# Mutating a minibinder against a HIT domain protein

The starting design was a 77-residue minibinder, modelled with its first two helices and the loop after each lying against a HIT domain-containing protein from the Terrabacteria group. Every structure and outcome here was computed rather than measured in an assay.

Target: MTCIFCTASKHAIIENERFYAIADKYPVTPGHLLLIPKAHRRDYFALTQEELQDLQALLQEGKAYLLETYRPDGFNIGFNCGEAAGQTVFHCHCHLIPRYQGDVEQPKGGVRGVIPNKQAY

Starting binder: GPGKYAIRLARRNADNPEIAAQQAREIVEGHIRLSPEDLIEVLEIYLEARKGKFETEEQEEIYRAAEALLAKLKKQQ

In silico complex, binder last:
Amino acid sequence: MTCIFCTASKHAIIENERFYAIADKYPVTPGHLLLIPKAHRRDYFALTQEELQDLQALLQEGKAYLLETYRPDGFNIGFNCGEAAGQTVFHCHCHLIPRYQGDVEQPKGGVRGVIPNKQAY
Amino acid sequence: GPGKYAIRLARRNADNPEIAAQQAREIVEGHIRLSPEDLIEVLEIYLEARKGKFETEEQEEIYRAAEALLAKLKKQQ
Repeated sequence: MTCIFCTASKHAIIENERFYAIADKYPVTPGHLLLIPKAHRRDYFALTQEELQDLQALLQEGKAYLLETYRPDGFNIGFNCGEAAGQTVFHCHCHLIPRYQGDVEQPKGGVRGVIPNKQAY
Repeated sequence: GPGKYAIRLARRNADNPEIAAQQAREIVEGHIRLSPEDLIEVLEIYLEARKGKFETEEQEEIYRAAEALLAKLKKQQ
């Protein structure tokens, strides 16, 4: 079985030594990026310290790119770690999701919406 | 802002047909908010890289829409 993220760095919009970013094939909002380690790491918790530093740097570059080109009003950042959290590809990928005023009726709660009936509080 | 990321990325990735097509689609769909001058530069880079290289009717439609937008932007300068 072939890992789709082990060989996708050739499609990078931005990258650094240990991470690359591509457009999500199924974007939830315009500009939705995936930030992916070049090495095969199962999830966020398997990243090395150097990979974590590169992830932080690439998140800042991705934010700057999105602010310049899509002009979002906010961001959600997240990982699905494990099948119970909805992970389906077991090569770590960080979602960087630009948000736009009005893109949902009730945005309050943000990432709490991974459990949909618990988003509001 | 001056659009420096978009222009640098276009130059870096000009020979990547998937990125060029995706970016052209984003521009045609109105998601990318650059100045007309920066849009012209980005479109020229990507359209030249993709000239004659579409494999589907959808790819050709996006290419032609981007091409028409480029022509319109140039006339407005």

On binder helix 1, Y5 rested against the target helix carrying Y65 and E68, while L9 met target I13 and I14. On helix 2, Q23 and E26 hydrogen-bonded to target Y65 and Y70, respectively. Binder loop residues 31–34 covered target P30 and T69–R71.

Each mutant was compared with its parent, the best design so far. Residues are the binder's unless assigned to the target.

## 1. R12V, I32M

R12 grazed target I13 and I14, and I32 leaned on target Y70. Of the two designs, the parent was the better predicted binder. The mutant could not be placed reliably, leaving no contacts to explain why.

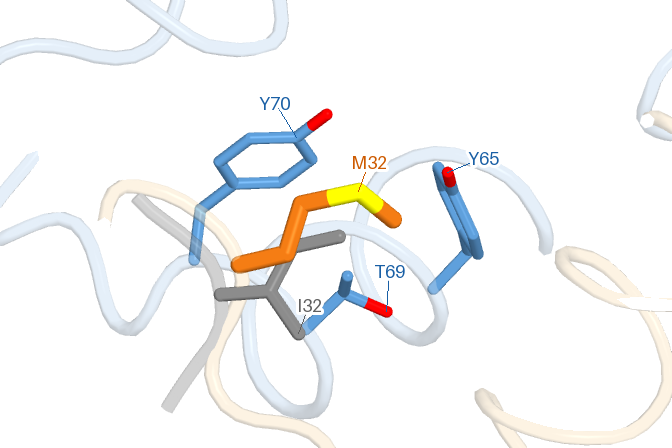
I32M near target Y65, T69 and Y70, with the old side chain gray, the new one orange and target residues blue. In every panel, a dashed line is a polar contact in that particular model; the text counts only contacts that most of the models share.

## 2. Q22N

Q22 sat against target A23. Predicted affinity fell sharply, and no dependable pose emerged. Asparagine keeps the amide but is one carbon shorter, so reach may have mattered in this parent.

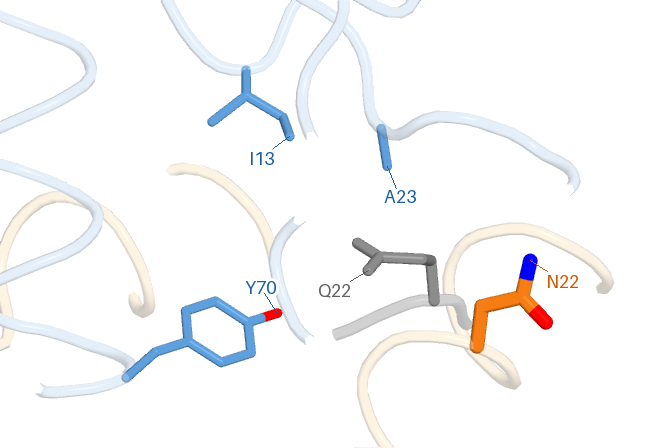
Q22N near target I13, A23 and Y70.

## 3. R12V

This time R12, with its light touch on target I13 and I14, changed alone. Modelled recognition was poorer than the parent's, and the placement was uncertain. Such faint original contacts hardly explain the loss.

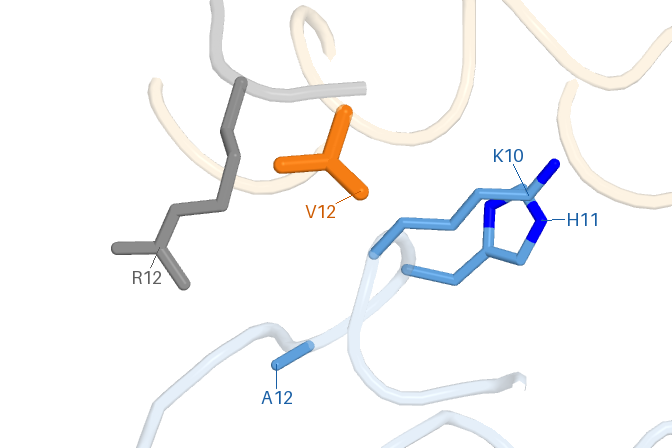
R12V near target K10, H11 and A12, with the old binder overlaid on the new pose.

## 4. R12V, Q22N, Q23L

R12 brushed target I13 and I14, Q22 met target A23, and Q23 hydrogen-bonded to target Y65. The better predicted binder was the mutant, which became the parent.

The binder shifted. V12 nestled against target H11 and made a backbone hydrogen bond to it. N22 hydrogen-bonded to the target's K25 backbone and met its P27, while L23 only skimmed target Y70. R8 gained a hydrogen bond to the target's A12 backbone, P2 reached target E68, and Y5 traded several contacts on the target helix for target I14.

R12V and Q22N had each hurt alone. Releasing the Q23 hydrogen bond may have allowed a pose that suited them, though Q23L was never tested separately.

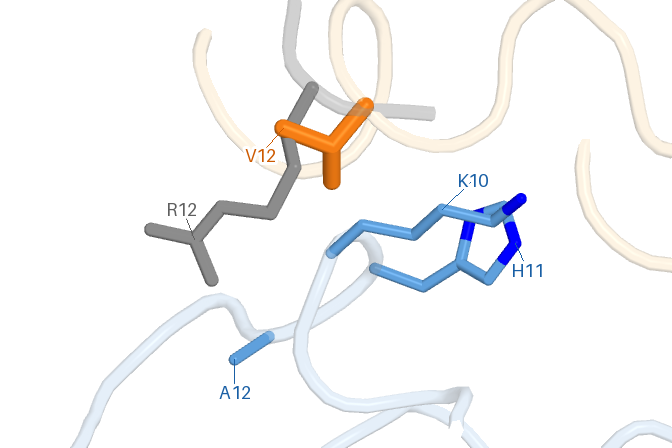
R12V beside target K10, H11 and A12, with the old binder superimposed on the new pose.

## 5. A6M, R8V, I32S

A6 grazed target Y65, R8 held the target's A12 backbone and I13, and I32 met target Y70. Computed affinity dropped steeply, with no trustworthy pose. Valine cannot supply arginine's side-chain hydrogen bond, and serine offers a ring little nonpolar surface; either could have contributed.

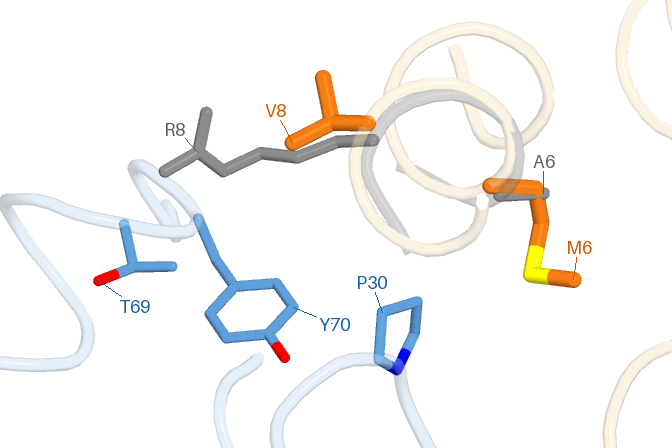
R8V and A6M with target P30, T69 and Y70, the old binder overlaid on the new pose.

## 6. D15E, R33A

D15 brushed target H11. R33 shared a backbone hydrogen bond with target T69 and lay against the similarly charged target R71. Predicted recognition was far poorer, and the binding position was unresolved. Alanine removes the repulsion but probably sacrifices packing, although D15E may share the blame.

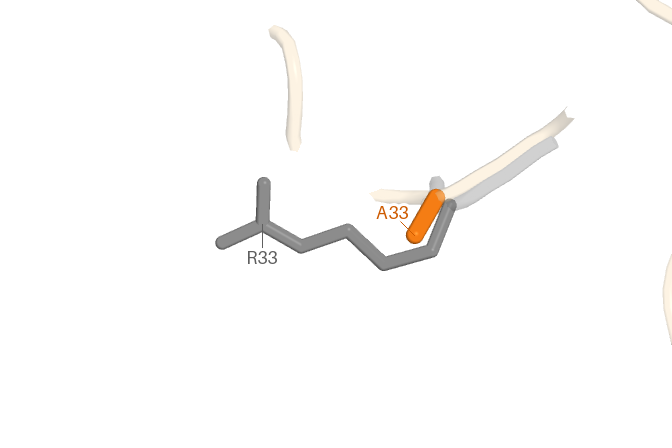
R33A, with the old binder overlaid on the new pose and no target residue close enough to draw.

## 7. Y5L, L9F, N13Q

Y5 rested on target I14 and Y65, L9 on target I13, and N13 just reached target H11. The parent was by far the better predicted binder. The mutant had no convincing placement, perhaps because reshaping helix 1 spoiled its fit to this hydrophobic patch.

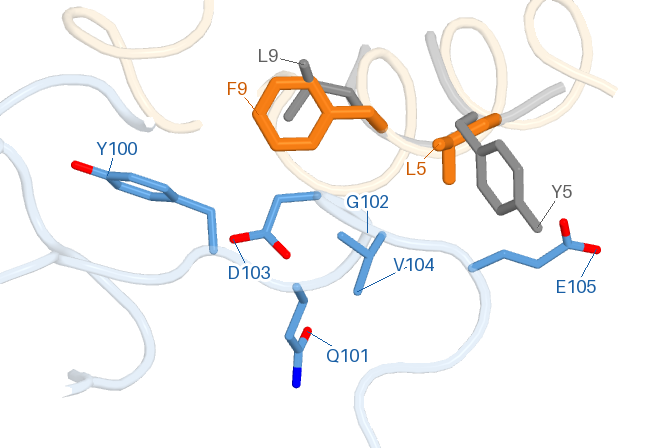
Y5L and L9F with target Y100 through E105, the old binder overlaid on the new pose.

## 8. N16D, R33K

N16 had no lasting target contact, while R33 bonded to the target's T69 backbone and sat against its R71. Predicted affinity rose, and both mutations were carried forward.

D16 formed a salt bridge with target K25, as did the unchanged E18. K33 kept the backbone bond and packed against target T69 and R71 without the close approach of like charges. Better charge matching at either site could explain the gain.

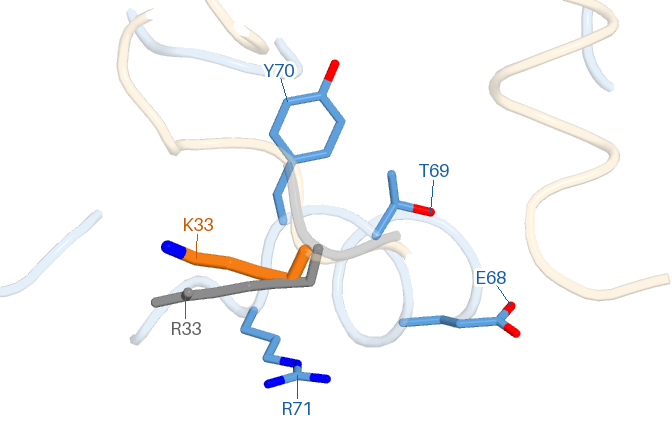
R33K near target E68, T69, Y70 and R71.

## 9. H31Y

H31 lay against target P30. Modelled recognition improved, making this mutant the parent. Y31 covered both target P30 and Y70, and L34 settled onto target T69. The larger ring probably bridged the proline and tyrosine, both good partners for an aromatic face, and steadied the loop.

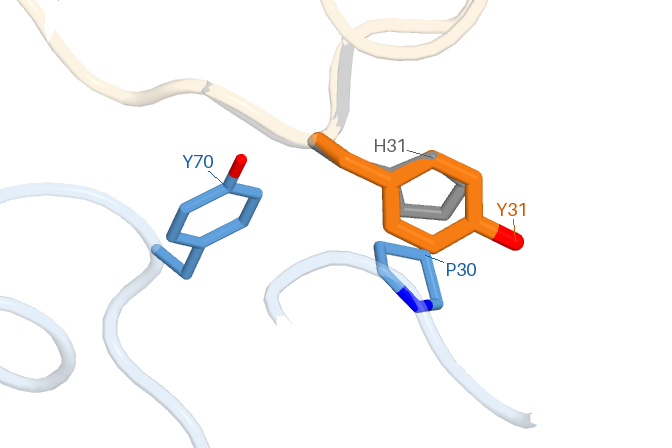
H31Y near target P30 and Y70.

## 10. R8I, E18R, K33R

R8 engaged the target's A12 backbone and I13, E18 its K25, and K33 its T69 and R71. The parent was predicted to bind much better.

I8 lost the hydrogen bond and scarcely reached the target. R18 lay against target K25 and Y26, and R33 again brought positive charge close to target R71. The missing bond and arginines on an already positive surface were plausible costs.

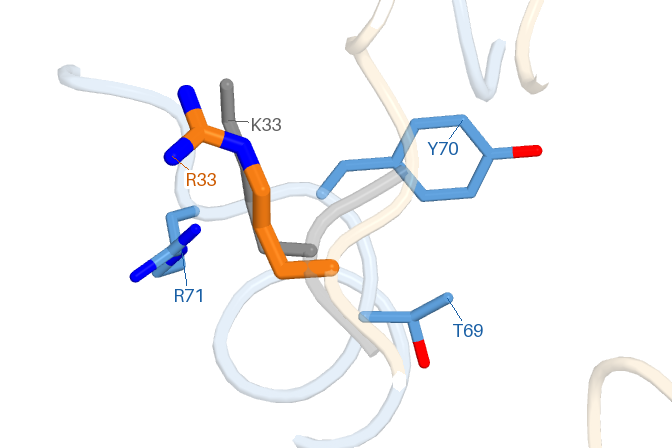
K33R near target T69, Y70 and R71.

## 11. I19Y

I19 pressed against target K25. Expected affinity fell. Y19 kept that contact and added target H11, and other contacts appeared elsewhere, but N22 lost target P27. The bulky ring may have nudged helix 2 out of its best fit.

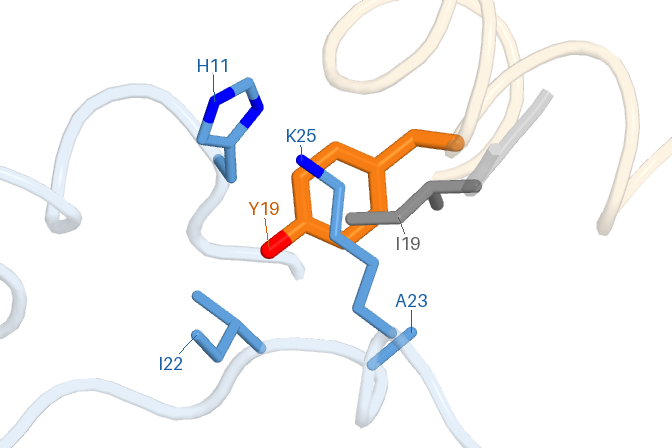
I19Y near target H11, I22, A23 and K25.

## 12. D16N, E26Y, Y31Q

D16 paired with target K25. E26 and Y31 both touched target P30 and Y70, with E26 hydrogen-bonding to the latter. Computed recognition was much poorer.

Neutral N16 lost the salt bridge, Y26 kept the packing without the hydrogen bond, and Q31 retained only target P30. The hydrogen bonds from N13 and N22 also vanished, so several losses probably added up.

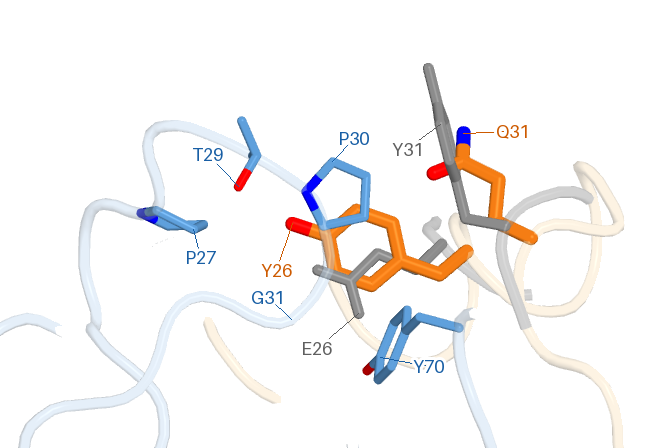
E26Y and Y31Q near target P27, P30 and Y70.

## 13. Y31V

Y31 spanned target P30 and Y70. Between parent and mutant, the prediction favored the parent. V31 still touched both residues, but L34 left target T69. A small branched side chain apparently supported the loop less well than a broad ring.

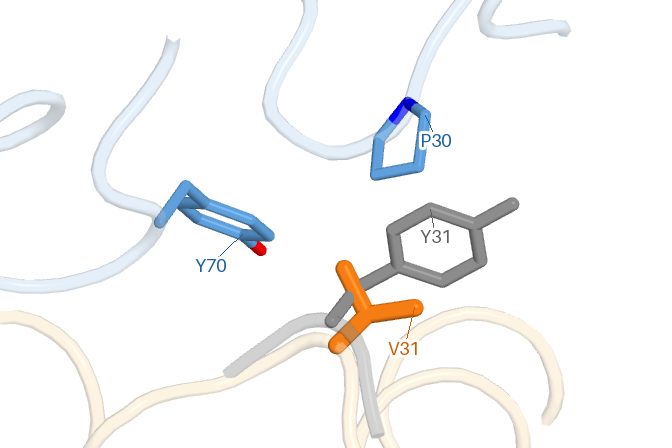
Y31V near target P30 and Y70.

## 14. E26T

E26 lay against target P30 and hydrogen-bonded to target Y70. Modelled affinity plunged. T26 kept only target P30, probably being too short to reach the tyrosine hydroxyl, for which glutamate's carboxylate is a good acceptor.

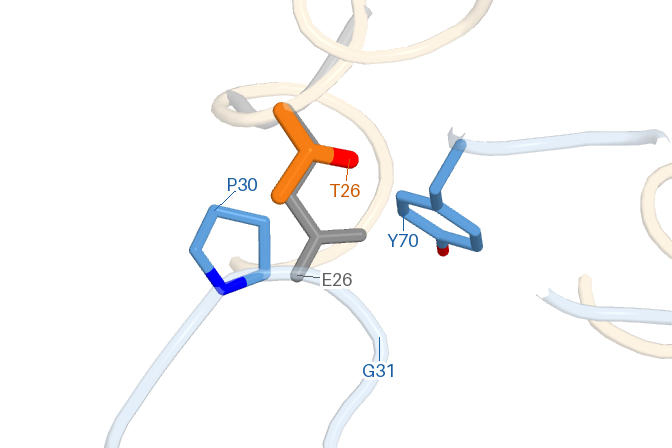
E26T near target P30, G31 and Y70.

## 15. G1N, Y31V

G1 had no consistent partner, and Y31 covered target P30 and Y70. Predicted recognition was poorer than the parent's. N1 found no partner either. V31 kept its neighbors and K33 added packing against target T69, but L34 again lost its contact there. Y31V had hurt alone and was the likely cause.

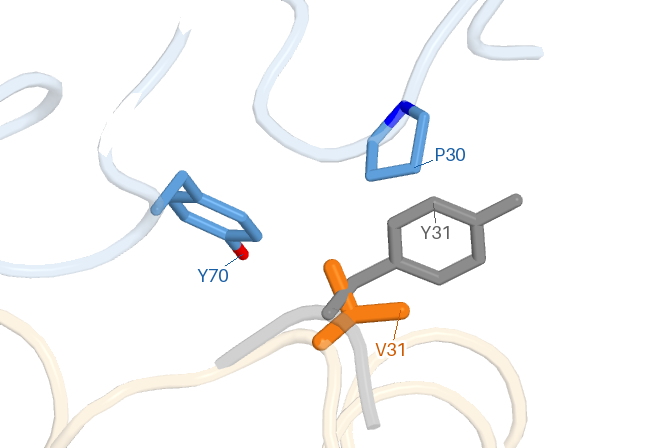
Y31V beside target P30 and Y70.

## 16. R8N, V12E, E26I

R8, V12 and E26 made hydrogen bonds to target A12, H11 and Y70, respectively. The parent was the better modelled binder by a wide margin, and the mutant's pose was unreliable. Isoleucine cannot replace glutamate's hydrogen bond, a likely contributor given E26T.

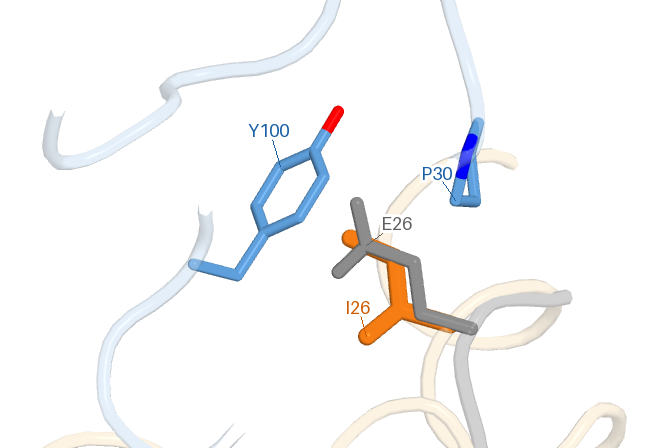
E26I with target P30 and Y100, the old binder overlaid on the new pose.

## 17. Y31K, I32M, K33R

Y31 touched target P30 and Y70, I32 target Y70, and K33 target T69 and R71. Computed affinity declined. M32 added target T69, but K31 lost target Y70 and R33 crowded the like charge of target R71. Losing the ring and restoring repulsion may have outweighed the extra packing.

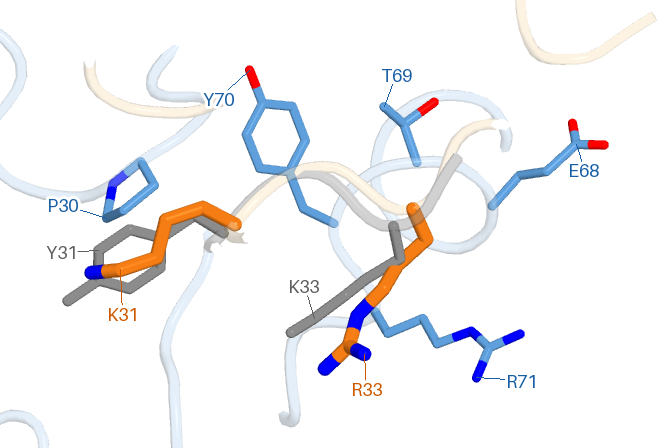
K33R and Y31K near target P30, T69, Y70 and R71.

## 18. N22I, E26W, Y31R

N22 held the target's K25 backbone and P27, while E26 and Y31 shared target P30 and Y70. Expected recognition was far poorer, with no credible pose. Replacing hydrogen-bonding side chains with largely nonpolar ones, along with losing the Y31 ring, probably undermined the fit.

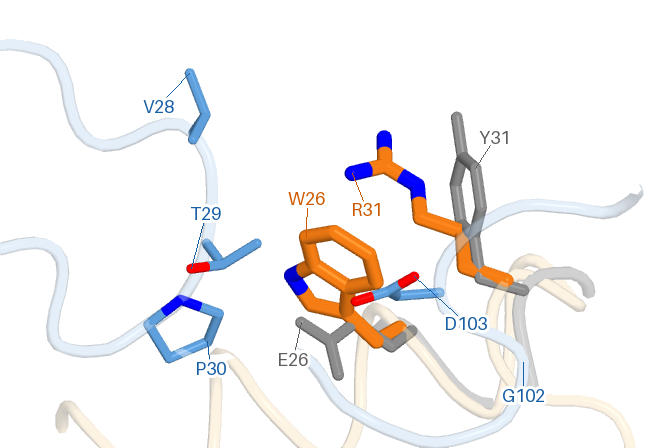
E26W and Y31R with target V28, T29 and P30, the old binder overlaid on the new pose.

## 19. P2H, I32W, L34S

P2, I32 and L34 rested on target E68, Y70 and T69, respectively. Predicted binding strongly favored the parent.

H2 made a backbone hydrogen bond to target E68 and W32 hydrogen-bonded to target Y70, but S34 hardly reached target T69. Farther away, the D16 salt bridge, N13 hydrogen bond and N22 packing disappeared, suggesting that the local gains disturbed the wider fit.

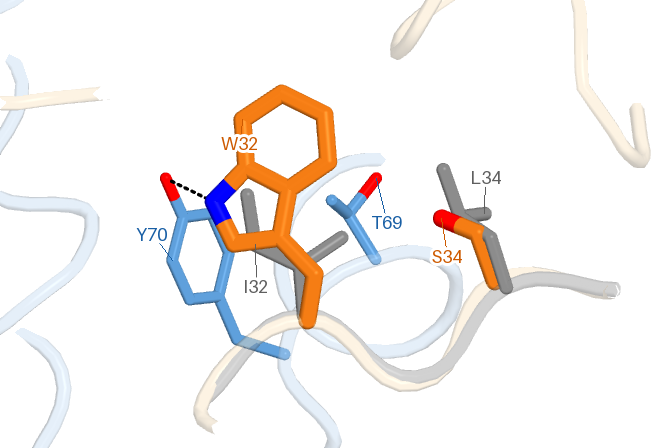
I32W and L34S near target T69 and Y70.

## What this target wants

The best design was mutant 9, carrying R12V, N16D, Q22N, Q23L, H31Y and R33K. It had a confidently modelled interface and was predicted to bind far better than the start.

Final binder: GPGKYAIRLARVNADDPEIAANLAREIVEGYIKLSPEDLIEVLEIYLEARKGKFETEEQEEIYRAAEALLAKLKKQQ

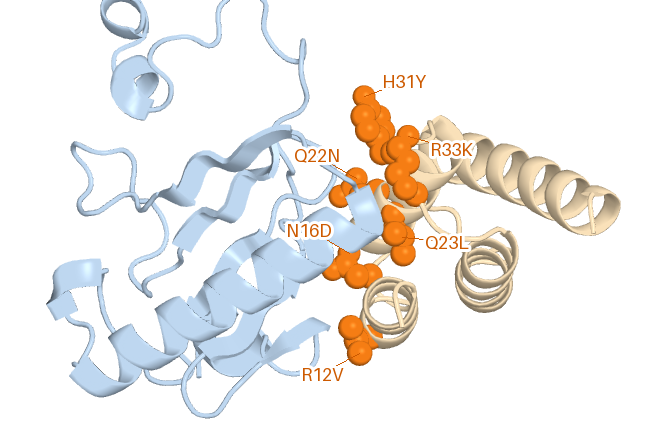
The final complex, with the target pale blue, the binder pale orange and side chains that differ from the start as orange spheres.

The clearest predicted preferences centered on target P30 and Y70: a glutamate at binder position 26 to reach the hydroxyl, and a tyrosine at 31 to cover both rings. Beside target K25, isoleucine at 19 was favored over tyrosine.

Less directly, combined mutants favored an acid at 16 facing target K25, lysine over arginine at 33, a hydrogen-bonding arginine at 8, and the hydrophobic packing of Y5, L9, I32 and L34. V12 and N22, which engaged target H11 and K25, were favored only when they arrived together with L23.

The predictions argued against shortening E26, removing the Y31 ring or adding bulk at 19, and, more tentatively, against placing arginine near target K25 or R71.